Nanobody designs against a Chloroflexota 6-phosphogluconolactonase

The starting design was a 124-residue nanobody (VHH), modelled against a helical stretch of 6-phosphogluconolactonase from Chloroflexota and the loop that follows it. All structures and binding effects described here came from computer prediction, not from experiments. Residues are numbered sequentially along each chain, rather than by an antibody scheme.

Target sequence: MQNRHISVYSSLDTLSQAAARYVIQVAQEAIVSHGRFTFALSGGNTPKALFKLLAAEPYTSQIDWNLVDIFWSDERCVPPESEDSSYRLAMDTMLSKVPIPASQIHRMHAEEKDRDAASQAYTEEMRRVFGTSGTPAFDLILLGMGPEAHTASLFPHQPSLQERERLVMPVSVPKPPPARLTLTPPVLQAPRHVLFLVTGQDKAEAVKEVIEGARNPDEYPAQLVQPTQGDVTWLFDTAAASQLTHKA

Starting nanobody: QVQLQESGGGLVQTGGSLRLSCKASGRTDRISTMAWSRQAPGKQREFVASIGIRSAKIYYSGSVKGRFTVSRDNAKETVYLQMNDLKPEDSAVYYCAAFVPGLIGLPPLSNVYWGRGTQVTVSS

The predicted pose of the binder on its target:
């Protein structure tokens, strides 16, 4: 049985403030409970405001950054200096501005030509940091969702939706840049907490189907994010939530 | 508000044992996790052990696993840390912590409460 929480906000600013407080709470819970906070980031424009808030007072001092390990849910296969890099986005808006040790920022090396090797290397890095030979259980995974209900780089009608063994894999998606590395369904179903940030009217139909529609993850990949031992929190703006019939 | 009071610290020889207590008072009904951390002079505070109030999940840091045991007495609102086979590197101020889940979007921003600490000194 999935624990799911939905909240709707009038603006990106109020949504991002709520997201920042949620991240702080999860970080503090994780650190109190087992001494570290493992946090997988998403790319895209929506989390920029959240990242800027986490890097500033009053939030930045409420996280012990020495105890934080940063990962990504997906990455574009571009150099880390590219405007399309999710790593660059997080570095420019947050990670270069907080006292996190460089060794605790675990970048996907998605620019490497051998993408299978890069995917395997990231799998090994996650297993090393989590101290497990199995599937890492992140404390928090941050995700967005597209108008076609994709999340991470898991898109409708793609073979990646059926992946059950690999933790990280290369994909080719119908959105530029098309080459990506992505966390796979097993990893996205293992975290203690998932936080979705979804804004905009162009998402409203996908939100309706993901939240209220029949299960069809081949068509609506975000439906795959149902942690077996964790919860999912959805933060929407009014526009993204405009077709929902149940608000709690 | 939650108040936490540690007790049971002291001086002990290498190989000895101590039992720490942490009594919670105030609004204790919403505490979800109680934990022990420690801080030696000049070092960062580090996690030692925790116990989930509803889940009964227990975690230990690698440095204390097998030697320390965390337990809880719900009737007395008290968490214990039994420390066996103590080593000089276990010398620190030991702090009790409690985590209280908050509501998304509401003040305050921090949900962790700390006790004042109790000193443990392990002599060689």
């Amino acid at each position: 049985m999935q624990n799911r929480h939905i909240s709707v906000y009038s603006s990106l600013d109020t949504l991002s403030q709520a997201a920042a407080r949620y991240v702080i709470q999860v970080a503090q819970e994780a650190i109190v409970s087992h001494g570290r906070f493992t946090f997988a980031l998403s790319g895209g424009n929506t989390p920029k405001a959240l990242f800027k808030l986490l890097a500033a007072e009053p939030y930045t001092s409420q996280i012990d950054w020495n105890l934080v390990d940063i990962f990504w849910s997906d990455e574009r296969c571009v150099p880390p200096e590219s405007e399309d890099s999710s790593y660059r986005l997080a570095m420019d808006t947050m990670l270069s501005k907080v006292p996190i040790p460089a060794s605790q920022i675990h970048r996907m090396h998605a620019e490497e030509k051998d993408r299978d090797a890069a995917s395997q290397a990231y799998t090994e890095e996650m297993r090393r940091v989590f101290g497990t030979s199995g599937t890492p259980a992140f404390d928090l995974i941050l995700l967005g969702m597209g108008p076609e209900a994709h999340t991470a780089s898991l898109f409708p009608h793609q073979p990646s939706l059926q992946e059950r063994e690999r933790l990280v894999m290369p994909v080719s998606v119908p959105k530029p840049p098309p080459a990506r590395l992505t966390l796979t369904p097993p990893v996205l179903q293992a975290p203690r907490h998932v936080l979705f940030l979804v804004t905009g009217q162009d998402k409203a139909e996908a939100v309706k189907e993901v939240i209220e529609g029949a299960r069809n993850p081949d068509e609506y990949p975000a439906q795959l994010v149902q942690p077996t031992q964790g919860d999912v929190t959805w933060l929407f703006d009014t526009a993204a939530a405009s077709q929902l019939t149940h608000k709690a | 508000q939650v108040q936490l009071q540690e007790s049971g610290g002291g001086l002990v020889q290498t190989g000895g044992s101590l039992r720490l207590s942490c009594k919670a008072s105030g609004r204790t009904d919403r505490i979800s996790t109680m934990a022990w951390s420690r801080q030696a002079p000049g070092k960062q505070r580090e996690f030692v052990a925790s116990i989930g109030i509803r889940s009964a999940k227990i975690y230990y840091s690698g440095s204390v696993k097998g030697r320390f045991t965390v337990s809880r007495d719900n009737a007395k609102e008290t968490v214990y840390l039994q420390m066996n086979d103590l080593k000089p590197e276990d010398s620190a101020v030991y702090y009790c912590a409690a985590f209280v889940p908050g509501l998304i979007g509401l003040p305050p921003l921090s949900n962790v409460y700390w006790g004042r600490g109790t000193q443990v000194t392990v002599s060689s």

The nanobody's CDR3 lay along the helix, with Phe99 against target Gln25, Gln28, Glu29 and Val32. Binder Ile104 touched target Tyr22, and the backbones of binder Gly102 and Gly105 hydrogen-bonded to target Gln25 and Arg21, respectively. Around the helix end, binder Thr33, Ala35, Phe47, Ser50 and Tyr59 covered the target from Val32 to Gly35. Each new design was compared with the reference, the best design up to that point, which at first was the starting one.

With F99L and G105L, both in CDR3, computed binding went down sharply. Leu99 kept only target Glu29 of the residues the aromatic ring had covered. Leu105 reached target Tyr22 and Leu235 but lacked the glycine's hydrogen bond to Arg21. The pose shifted, and binder Gly102 lost its bond to target Gln25. Either swap could have unseated the loop.

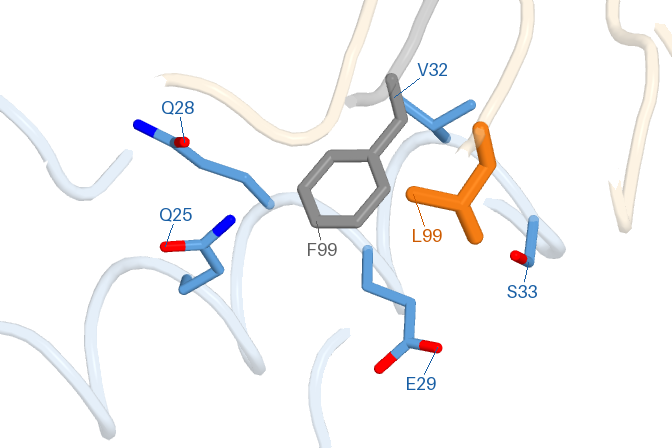
F99L beside target Gln25, Gln28, Glu29, Val32 and Ser33, with the old side chain gray, the new one orange and target residues blue. Throughout, dashed lines are the polar contacts of just the one model drawn; the discussion ignores those that don't recur across predictions.

The design carrying A56G in CDR2 and P108T in CDR3 outperformed the reference in silico. Neither position had a lasting contact with the target before or after, so contacts did not explain the gain, although altered loop flexibility was a possible cause. Both swaps were carried forward.

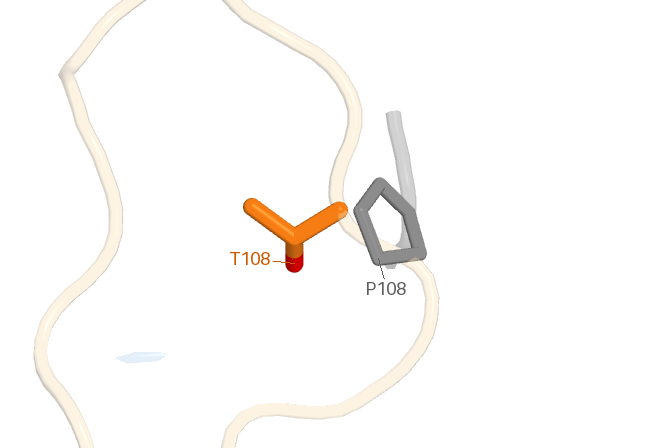
P108T, with no target residue near enough to be drawn.

For A35R in CDR1 with L103I in CDR3, the predicted effect was strongly negative. Ala35 had rested on target Val32, while the arginine also reached Ile31 and hydrogen-bonded to its backbone. Position 103 only grazed target Gln25 in either form. Binder Thr33 lost target Ser33, and binder Tyr59 lost the hydrogen bond it made to target Arg192 in the reference. A long, charged side chain may have crowded the helix end.

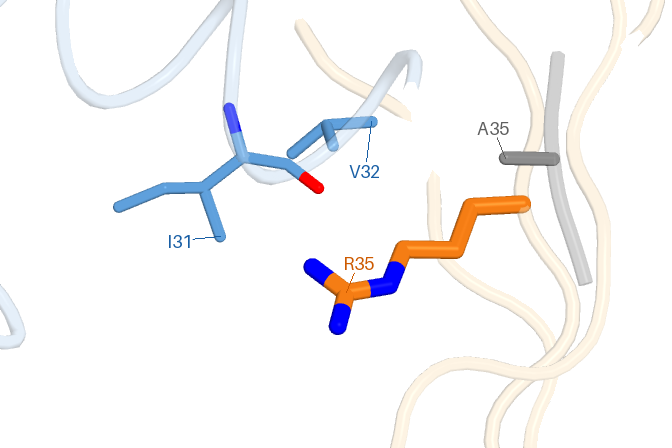
A35R next to target Ile31 and Val32.

Y59G in CDR2 and V112I in CDR3 together underperformed in silico. Glycine gave up the tyrosine's packing on target His34 and its bond to Arg192, whereas Ile112 touched target Gln28 and Val32 just as valine had. Binder Thr33 and Ile104 also lost their contacts. The missing tyrosine seemed the likelier cause, though it was not tested alone.

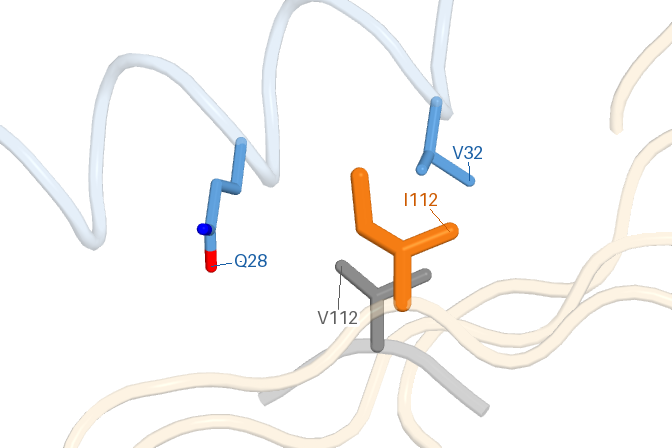
V112I next to target Gln28 and Val32.

Computed binding went up with T33I in CDR1 and K57D in CDR2. The threonine had touched only target Ser33, and the more hydrophobic isoleucine added Val32. Lys57 had placed a positive charge near target Arg192; aspartate removed it without forming a steady contact of its own. Better packing, less repulsion or both could have accounted for the gain, and this design became the reference.

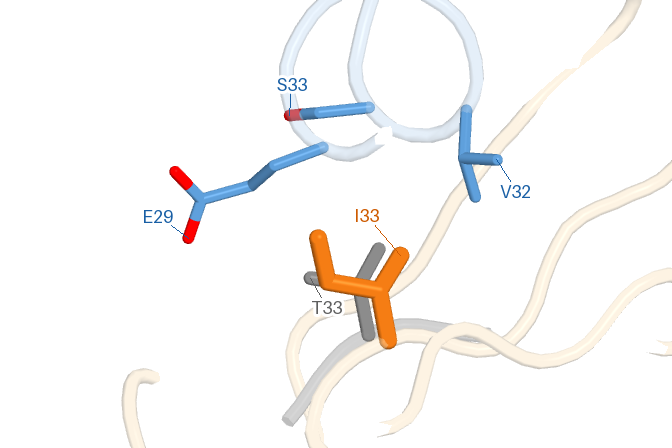
T33I beside target Glu29, Val32 and Ser33.

The CDR2 swap I58T left computed binding essentially unchanged. Neither side chain engaged the target consistently, and the reference kept its isoleucine.

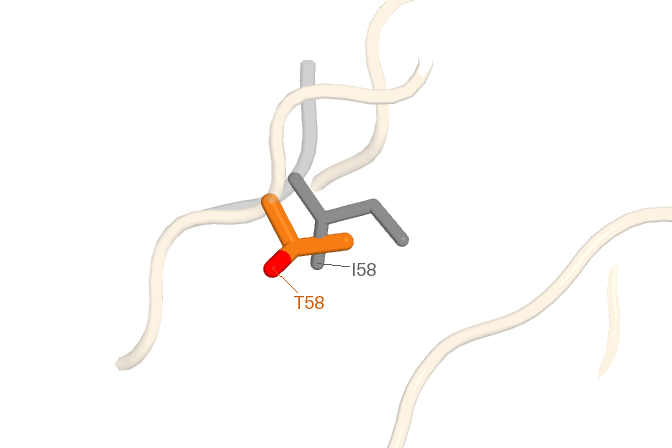
I58T, with no target residue within drawing range.

The predicted effect of P107I, in CDR3, was positive. Proline had only brushed target Arg21, but isoleucine packed against Arg21, Tyr22 and Gln25 and made a backbone hydrogen bond to Arg21. Nearby, binder Leu109 gained contact with target Arg21 and a backbone bond to Gln28, while target Val32 exchanged binder Phe99 for Phe47. Releasing proline's backbone constraint and adding a branched hydrophobic side chain probably let the loop settle onto the helix. The swap joined the reference.

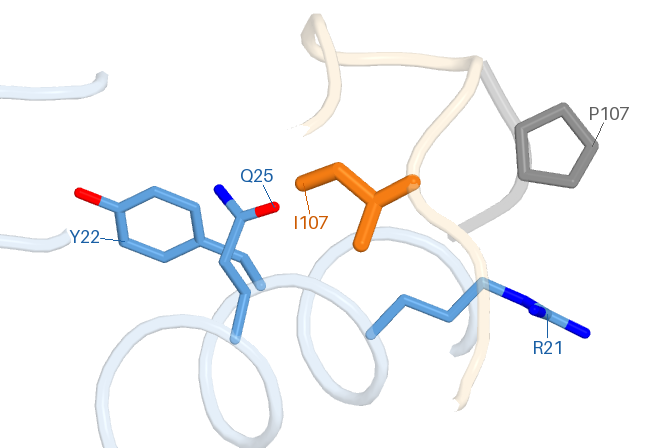
P107I beside target Arg21, Tyr22 and Gln25.

S50L, in CDR2, underperformed in silico by a wide margin. The serine had sat against target Ser33 and hydrogen-bonded to its backbone. The leucine design could not be placed reliably on the target, so its contacts were unknown. Leucine is bulkier and has no hydroxyl, and either difference could have mattered.

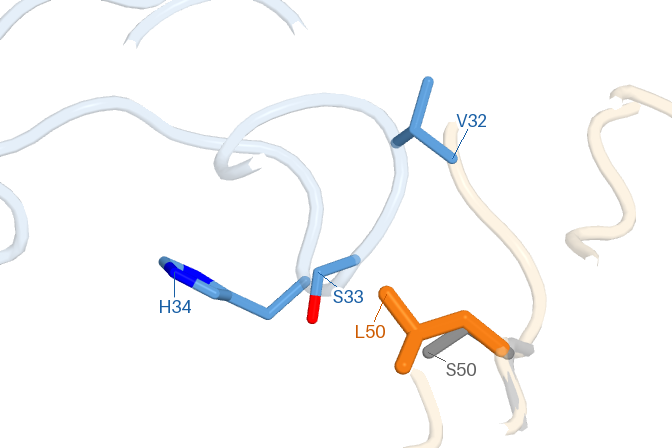
S50L laid onto the earlier design's pose, near target Val32, Ser33 and His34.

When the CDR3 swaps G102E and L109V were combined, computed binding went down. Glu102 preserved the backbone bond to target Gln25. Leu109 had lain against the target's Arg21, Pro58, Tyr59 and Gln62 and bonded to Gln28, but the shorter valine held none of these. Binder Ile107 also lost its packing on target Arg21 and Tyr22. This suggested that position 109 needed reach, although the glutamate may have contributed.

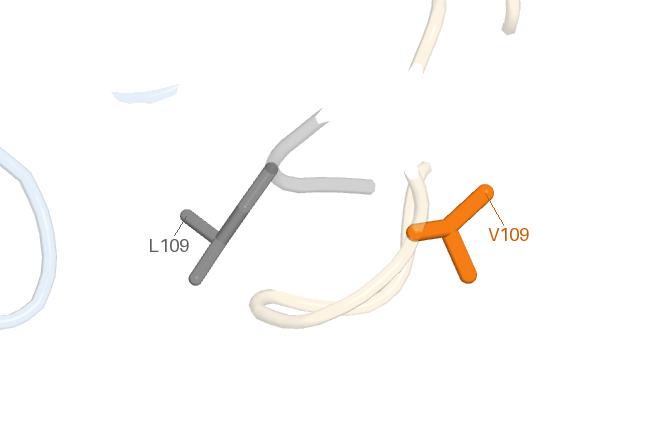
L109V, with the old binder laid onto the new pose and no target residue close enough to be drawn.

Pairing A35K in CDR1 with I107F in CDR3 had a negative predicted effect. Lysine touched target Val32, as alanine had. Phe107 kept only its packing on target Arg21, losing Tyr22, Gln25 and the backbone hydrogen bond. The rigid ring apparently fitted less well than isoleucine, but the charge at position 35 could have shared the blame.

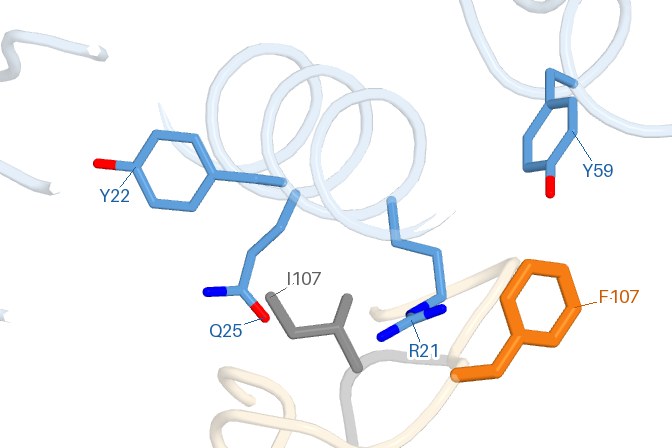
I107F beside the target's Arg21, Tyr22, Gln25 and Tyr59.

G102P and V112L, both in CDR3, sent computed binding far down. Pro102 touched target Gln25 but lost the glycine's hydrogen bond to it, plausibly because proline has no backbone NH and restricts the loop's shape. Leu112 kept target Val32 but lost Gln28. Binder Phe99 also came away from target Gln25, and Ile104 from Tyr22.

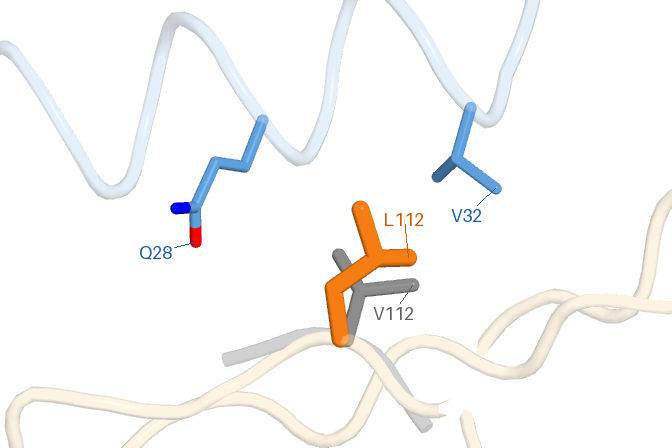
V112L next to target Gln28 and Val32.

With T108R and L109F in CDR3, the design performed about as well as the reference in silico. Arg108, like the threonine, merely skimmed target Arg21. Phe109 retained the leucine's contacts and added target Ile24, so the site appeared to have room for a ring. Neither swap was kept.

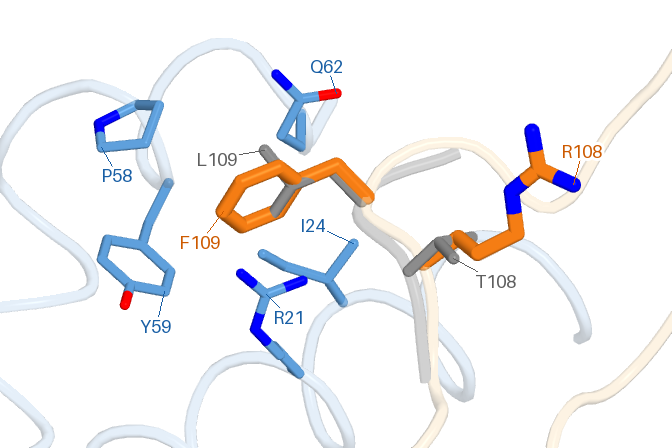
L109F and T108R near the target's Arg21, Ile24, Pro58, Tyr59 and Gln62.

F99G, in CDR3, had a large negative predicted effect. Glycine retained none of the ring's contacts with target Gln25, Gln28 and Glu29. The pose moved: binder Leu106 came onto the helix, while binder Ile33, Ala35 and Phe47 all lost their packing on target Val32. The ring therefore seemed to position the surrounding interface as well.

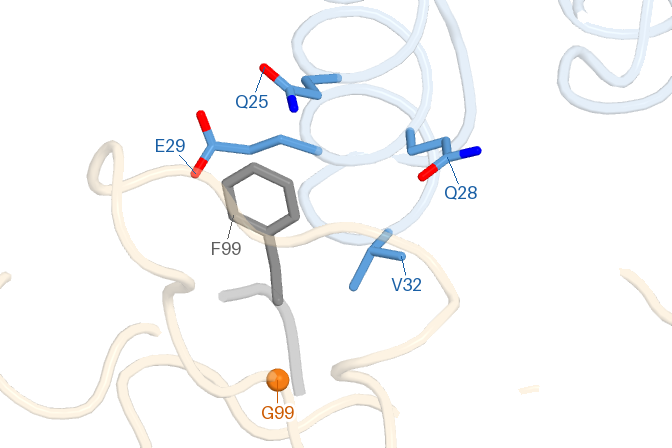
F99G beside target Gln25, Gln28, Glu29 and Val32.

Computed binding went down steeply for S50Q in CDR2 with S110T in CDR3. Ser50 had bonded to the backbone of target Ser33, whereas Ser110 had only lightly touched target Gln28 and Gln62. No dependable pose emerged for this design. Since polar glutamine fared like leucine, size may have been the problem at position 50, though S110T could not be excluded.

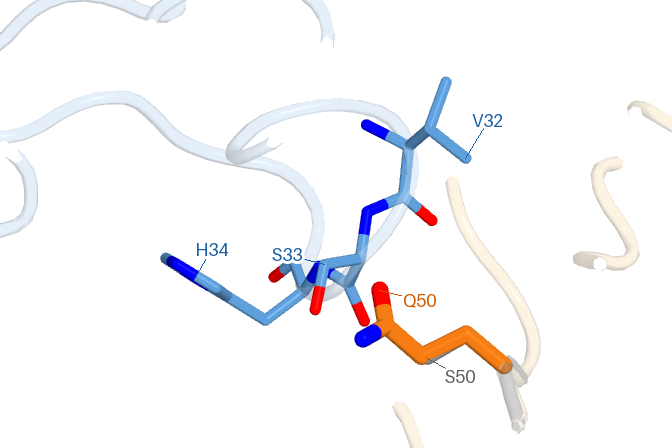
S50Q laid onto the earlier design's pose, near target Val32, Ser33 and His34.

The best design overall carried T33I, A56G, K57D, P107I and P108T. It far outperformed the starting nanobody in silico, and its interface was predicted with confidence.

Final nanobody: QVQLQESGGGLVQTGGSLRLSCKASGRTDRISIMAWSRQAPGKQREFVASIGIRSGDIYYSGSVKGRFTVSRDNAKETVYLQMNDLKPEDSAVYYCAAFVPGLIGLITLSNVYWGRGTQVTVSS

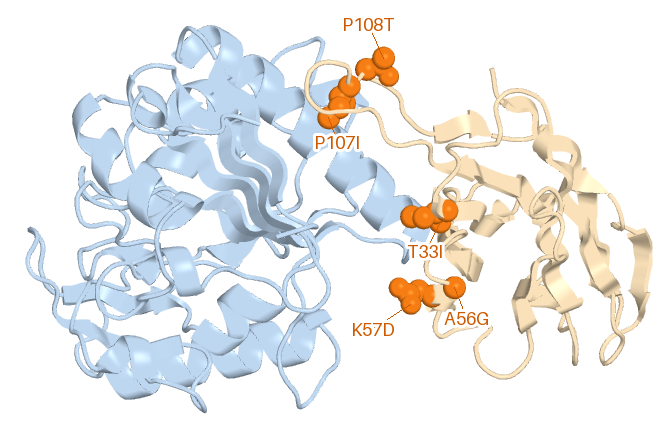
The final complex, with the target pale blue, the binder pale orange and side chains that differ from the start as orange spheres.

Against this target, the predictions favored hydrophobic CDR3 side chains along the helix, supported by backbone hydrogen bonds to target Arg21, Gln25 and Gln28. The clearest preferences on the binder were phenylalanine at 99, isoleucine at 107 and a small hydrogen-bonding serine at 50, facing the backbone of target Ser33. Evidence from paired swaps pointed, less firmly, to leucine or phenylalanine at 109, glycine at 102, and compact nonpolar residues around target Val32: isoleucine at 33, alanine at 35 and valine at 112. It also favored keeping binder Tyr59 against target His34 and Arg192. Binder Phe47, Ile104 and Asn111 belonged to the interface but were never varied. The predictions argued against shrinking binder residue 99 or enlarging 50 and, more tentatively, against shrinking 59 or 109, long basic side chains at 35, proline at 102, and a positive charge at 57 near target Arg192.